Q: The target is a beta-lactamase-inhibitor-like PepSY-like domain-containing protein from Bacteroidota.

Target sequence: MKKVFVAILISLFTLVSYSQEFDPRLEKHFGKDKLLYWQKNYPDSLGYYEFVIDNAFLIMDEKIVSARLGDEKVKEIEIPNFEDILCNHQLMDIFSLGIQIDPNRYQYIKIKDEPYYLYIKPGDYLWNKYQAGKNN

Starting nanobody, numbered sequentially along the chain: QVQLVESGGGMVQPGGSLRLSCAASGFTFSDHDMSWVRRAPGKGPEWVSDINDDGSYTYYADSVKGRFTISRDNAKNTLYLQMNSLKPEDTALYYCVKFNVENRILSLSWGQGTQVTVSS

A: Every structure and outcome here is a computer prediction, with nothing measured in a lab.

Q: Should the D50->E variant be considered a downgrade from the starting design?

A: Yes, a predicted downgrade. Binder D50, in CDR2, forms a salt bridge with target R68. Glutamate keeps the charge but is one carbon longer, which may spoil the spacing. The variant has no reliable pose to confirm this.

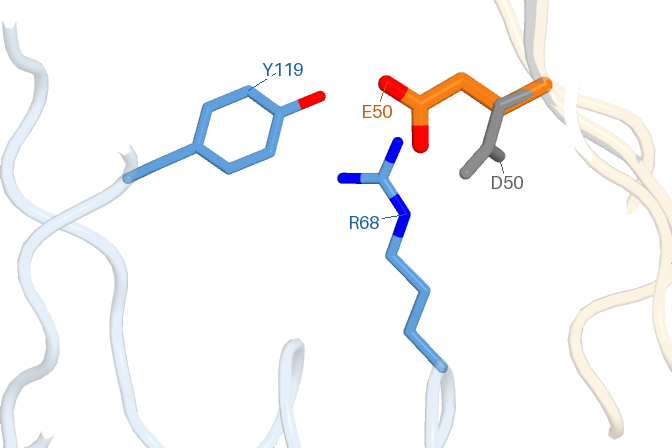
D50->E is overlaid on the earlier pose, with the old side chain gray, the new one orange, and target R68 and Y119 blue. Dashes in these pictures mark polar contacts in a single prediction; the text counts only contacts that most of the models share.

Q: Does S56->Y make this a better or a worse binder?

A: A worse binder, by prediction. This CDR2 serine only grazes target Y125. A tyrosine ring may be too bulky here, though its placement is uncertain.

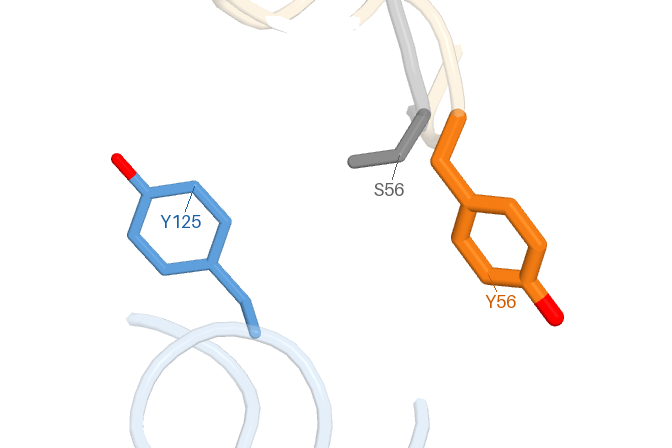
S56->Y is shown with target Y125.

Q: Do D50->E and D53->V together disrupt association with the target?

A: Yes, modelled association is severely disrupted, with no dependable pose. Binder D53 hydrogen-bonds to target Y125, rests against it, and pairs with the charge of target K129. Valine can make neither polar interaction, which may be why the pair fares worse than D50->E alone.

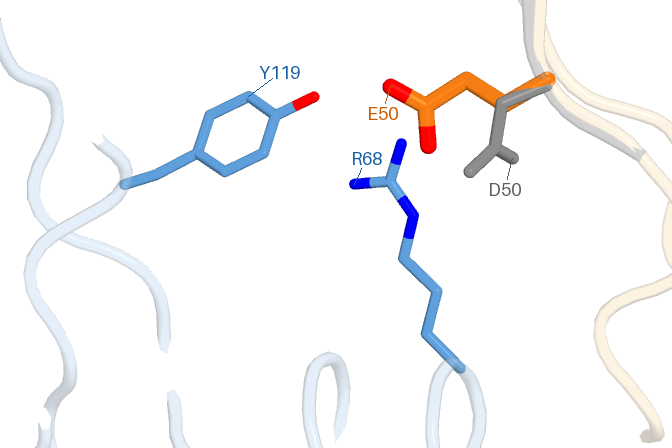
D50->E from this variant is overlaid on the earlier pose, with target R68 and Y119.

Q: Does the S56->L variant improve binding?

A: No, it is a predicted regression, and its contacts are unclear. Both an aromatic and an aliphatic replacement fall short of serine, suggesting that this spot beside target Y125 suits something small or polar.

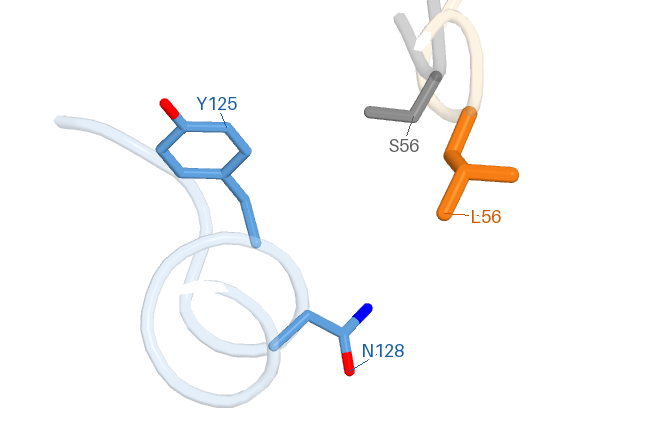
S56->L is shown with target Y125 and N128.

Q: Is V101->L a downgrade?

A: Yes, a large predicted downgrade. Binder V101, in CDR3, sits against target L58. Leucine is also hydrophobic, but it is longer and branches farther from the backbone, so it may not fit the same space. No trustworthy pose emerges, and the starting sequence remains the working design.

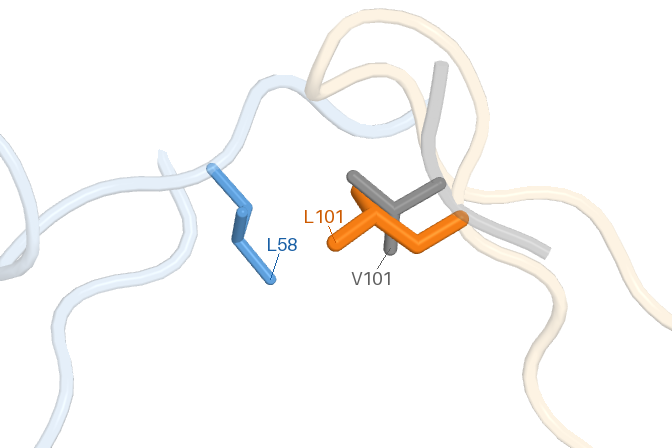
V101->L is shown with target L58.

Q: Is the binder better or worse with L106->V?

A: Far better in the prediction, and this becomes the working design. Binder L106 touches target M60 and shares a backbone hydrogen bond with target I59. Valine keeps both and adds target L58, while binder F99 gains contact with target M60. Valine favors an extended backbone, so it may settle CDR3 more snugly along this target strand.

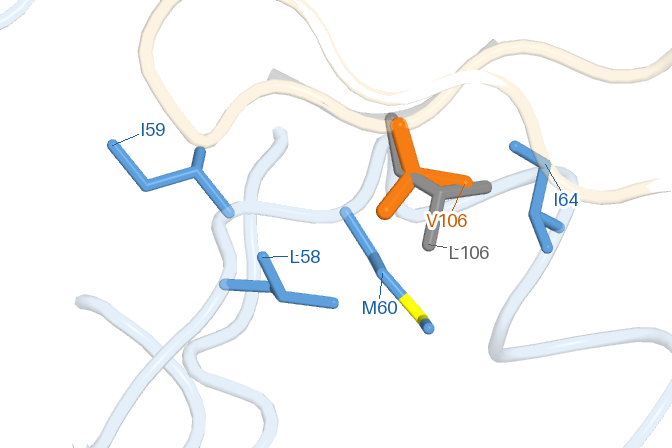
L106->V is shown with target L58, I59, M60 and I64.

Q: Does F99->H disrupt association?

A: No, computed association is about the same, and the working design keeps F99. This CDR3 phenylalanine lies against target M60 and R68, whereas the smaller, more polar histidine makes no consistent contact. The contacts do not explain why that loss costs so little.

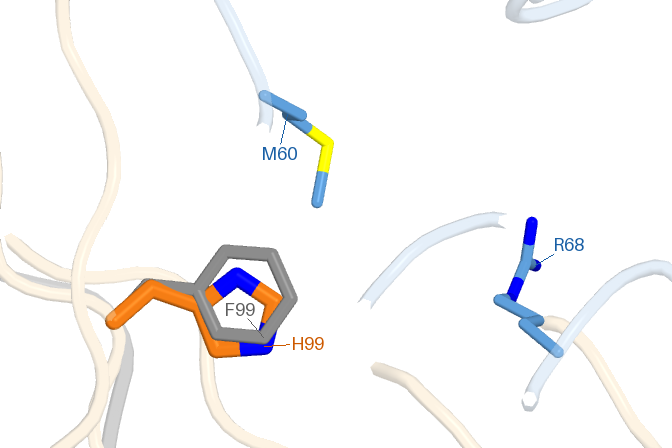
F99->H is shown with target M60 and R68.

Q: Does F99->W improve binding?

A: Yes, an improvement is predicted, and W99 joins V106 in the working design. Tryptophan retains target M60 and R68 and also reaches target Y119. Its broader ring probably covers more of this surface, outweighing a lost contact between binder Y57 and target Y125.

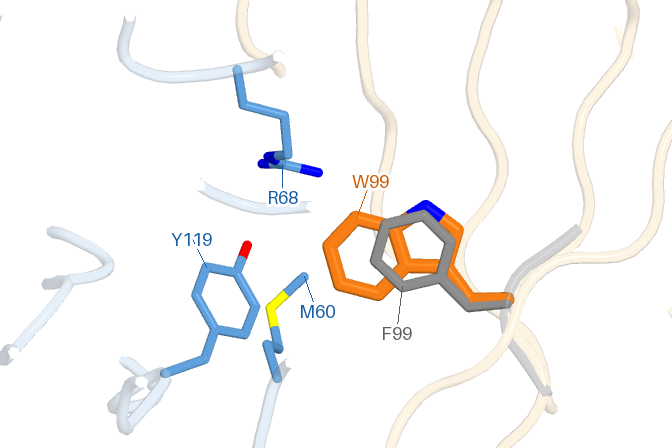
F99->W is shown with target M60, R68 and Y119.

Q: Should I105->G count as a downgrade from the working design?

A: Yes, a modelled downgrade, so I105 stays. The isoleucine nestles against target I59 and L86, while glycine only brushes target I59 and H89. Binder N103 gains a backbone hydrogen bond to target H89, which binder R104 now also touches, but these apparently cannot replace the hydrophobic side chain.

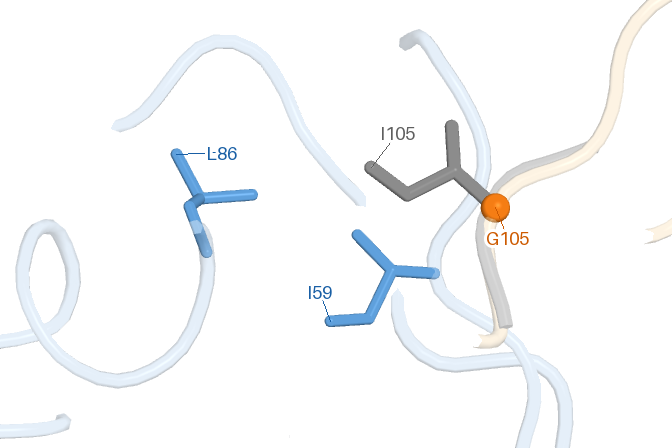
I105->G is shown with target I59 and L86.

Q: Do R104->H and I105->L together make a better or a worse binder?

A: Neither; predicted binding stays comparable, and the pair is not kept. Histidine gives up arginine's salt bridge to target D54 and its hydrogen bond to that residue's backbone. It lies against target D54, F57 and I59, hydrogen-bonds to the F57 backbone, and preserves the backbone pairing with I59. Leucine keeps target I59 and L86 and adds Y116, while binder W47 gains target I64. Gains and losses may cancel, but the two mutations' effects cannot be separated.

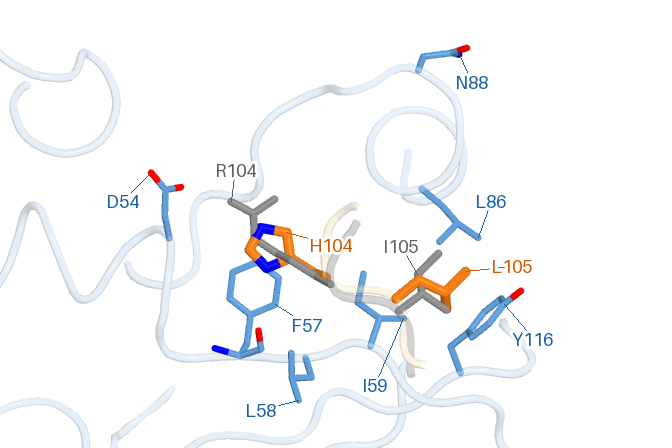
R104->H and I105->L are shown with target D54, F57, I59, L86 and Y116.

Q: Does combining Y59->Q with R104->H disrupt association?

A: No, predicted association is promoted, and both enter the working design. Binder Y59 makes only glancing contact with target R68 at this stage, whereas glutamine hydrogen-bonds to that residue's backbone. Binder H104 again loses the salt bridge, rests on target D54, F57 and I59, and holds the backbone pairing. The new hydrogen bond may help, but neither mutation appears alone, so the credit belongs to the pair.

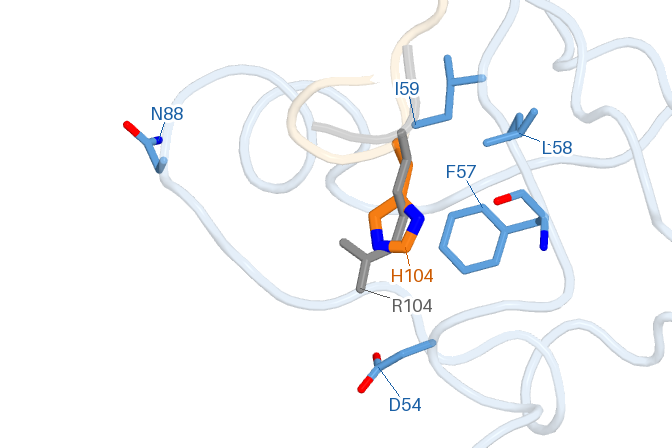
R104->H is shown with target D54, F57, L58, I59 and N88.

Q: Is W99->R an improvement in binding?

A: No, a steep regression is predicted. In the working design, W99 covers target L58, M60 and Y119. A flexible, charged arginine probably suits that largely hydrophobic patch poorly, and nearby target R68 might repel it. The variant cannot be placed with confidence.

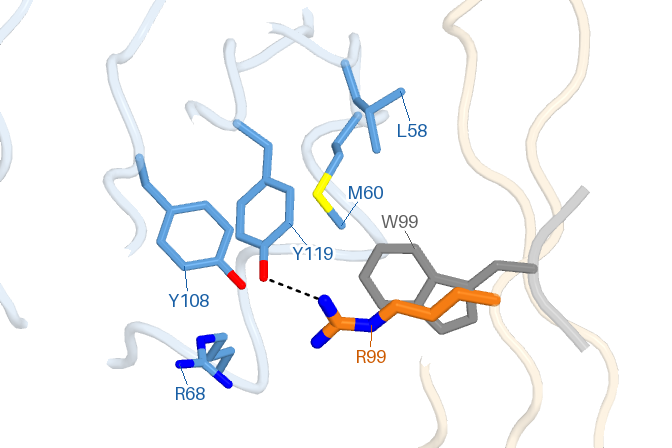
W99->R is shown with target L58, M60, R68, Y108 and Y119.

Q: Is Y57->N a downgrade?

A: No, it is computed to be essentially a lateral move, and Y57 stays. Both side chains lean on target Y106, which suggests that this CDR2 contact does not require an aromatic ring.

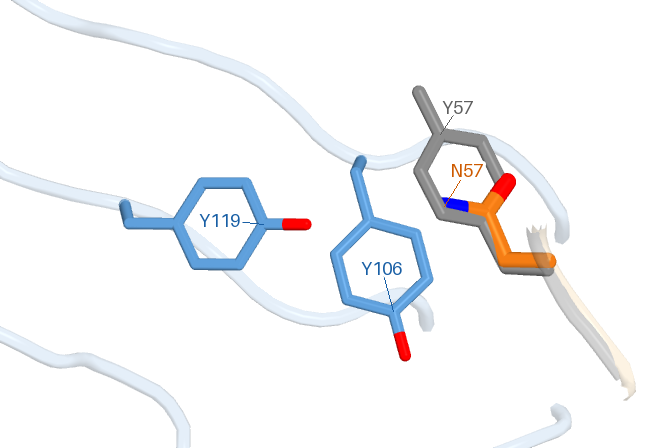
Y57->N is shown with target Y106 and Y119.

Q: Is the binder better or worse with D50->P and Y57->W?

A: Far worse, by prediction, so neither is kept. Tryptophan extends from target Y106 to N104, P122, D124 and Y125, and binder N52 also gains target Y125. Proline, however, loses the salt bridge to target R68 and makes no lasting contact. That loss, or backbone strain from proline, could outweigh the extra packing, though tryptophan may share the blame.

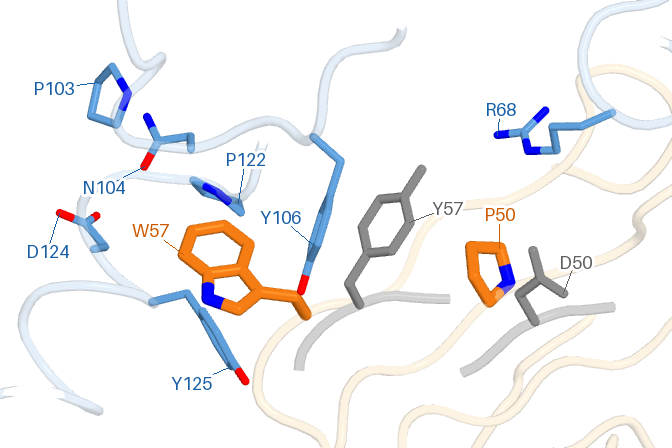
D50->P and Y57->W are shown with target R68, N104, Y106, P122, D124 and Y125.

Q: Does W99->Y disrupt association?

A: Yes, modelled association is strongly disrupted. Tyrosine touches and hydrogen-bonds to target R68 but gives up tryptophan's contacts with target L58, M60 and Y119. A polar contact seems a poor exchange for that coverage. Still, histidine earlier matches phenylalanine without any stable contact, so coverage alone does not explain this position.

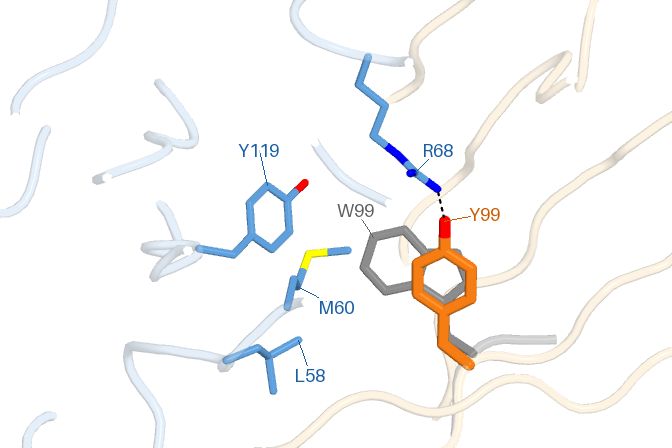
W99->Y is shown with target L58, M60, R68 and Y119.

Q: Which design is best overall?

A: The one carrying Y59->Q, F99->W, R104->H and L106->V. Its predicted binding is far better than that of the starting design, and its interface is modelled with confidence.

Final sequence: QVQLVESGGGMVQPGGSLRLSCAASGFTFSDHDMSWVRRAPGKGPEWVSDINDDGSYTQYADSVKGRFTISRDNAKNTLYLQMNSLKPEDTALYYCVKWNVENHIVSLSWGQGTQVTVSS

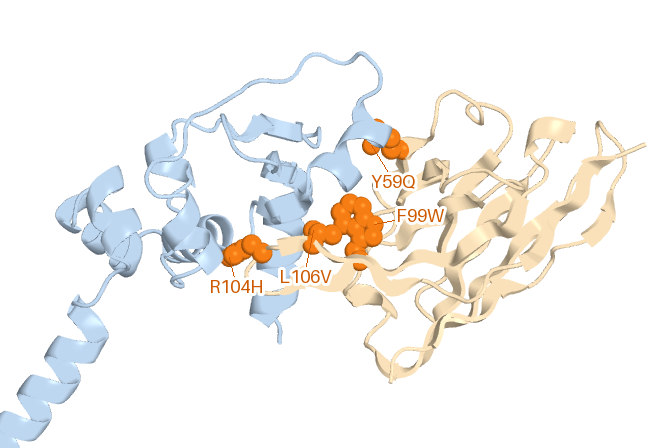
The final complex is shown with the target pale blue, the binder pale orange, and side chains that differ from the start as orange spheres.

Q: What does this target want from a binder?

A: The predictions favor a CDR3 that runs along the target's F57 to M60 strand, with the backbones of binder positions 104 and 106 hydrogen-bonded to target I59. Around that pairing, they favor hydrophobic side chains of particular sizes: tryptophan at 99 over target L58, M60 and Y119, compact valines at 101 and 106, and a residue such as isoleucine at 105 against target I59 and L86. Histidine at 104 is favored in combination with glutamine at 59.

In CDR2, the predictions favor keeping the aspartates at 50 and 53, which pair with target R68 and K129, though the evidence for 53 comes from a double mutation. Binder position 57 tolerates either tyrosine or asparagine.

On the binder, they argue against longer side chains at 50 or 101, bulk at 56, glycine at 105, and arginine or tyrosine in place of W99. Overall, they favor a close fit along the strand with the CDR2 salt bridges intact over simply adding contacts.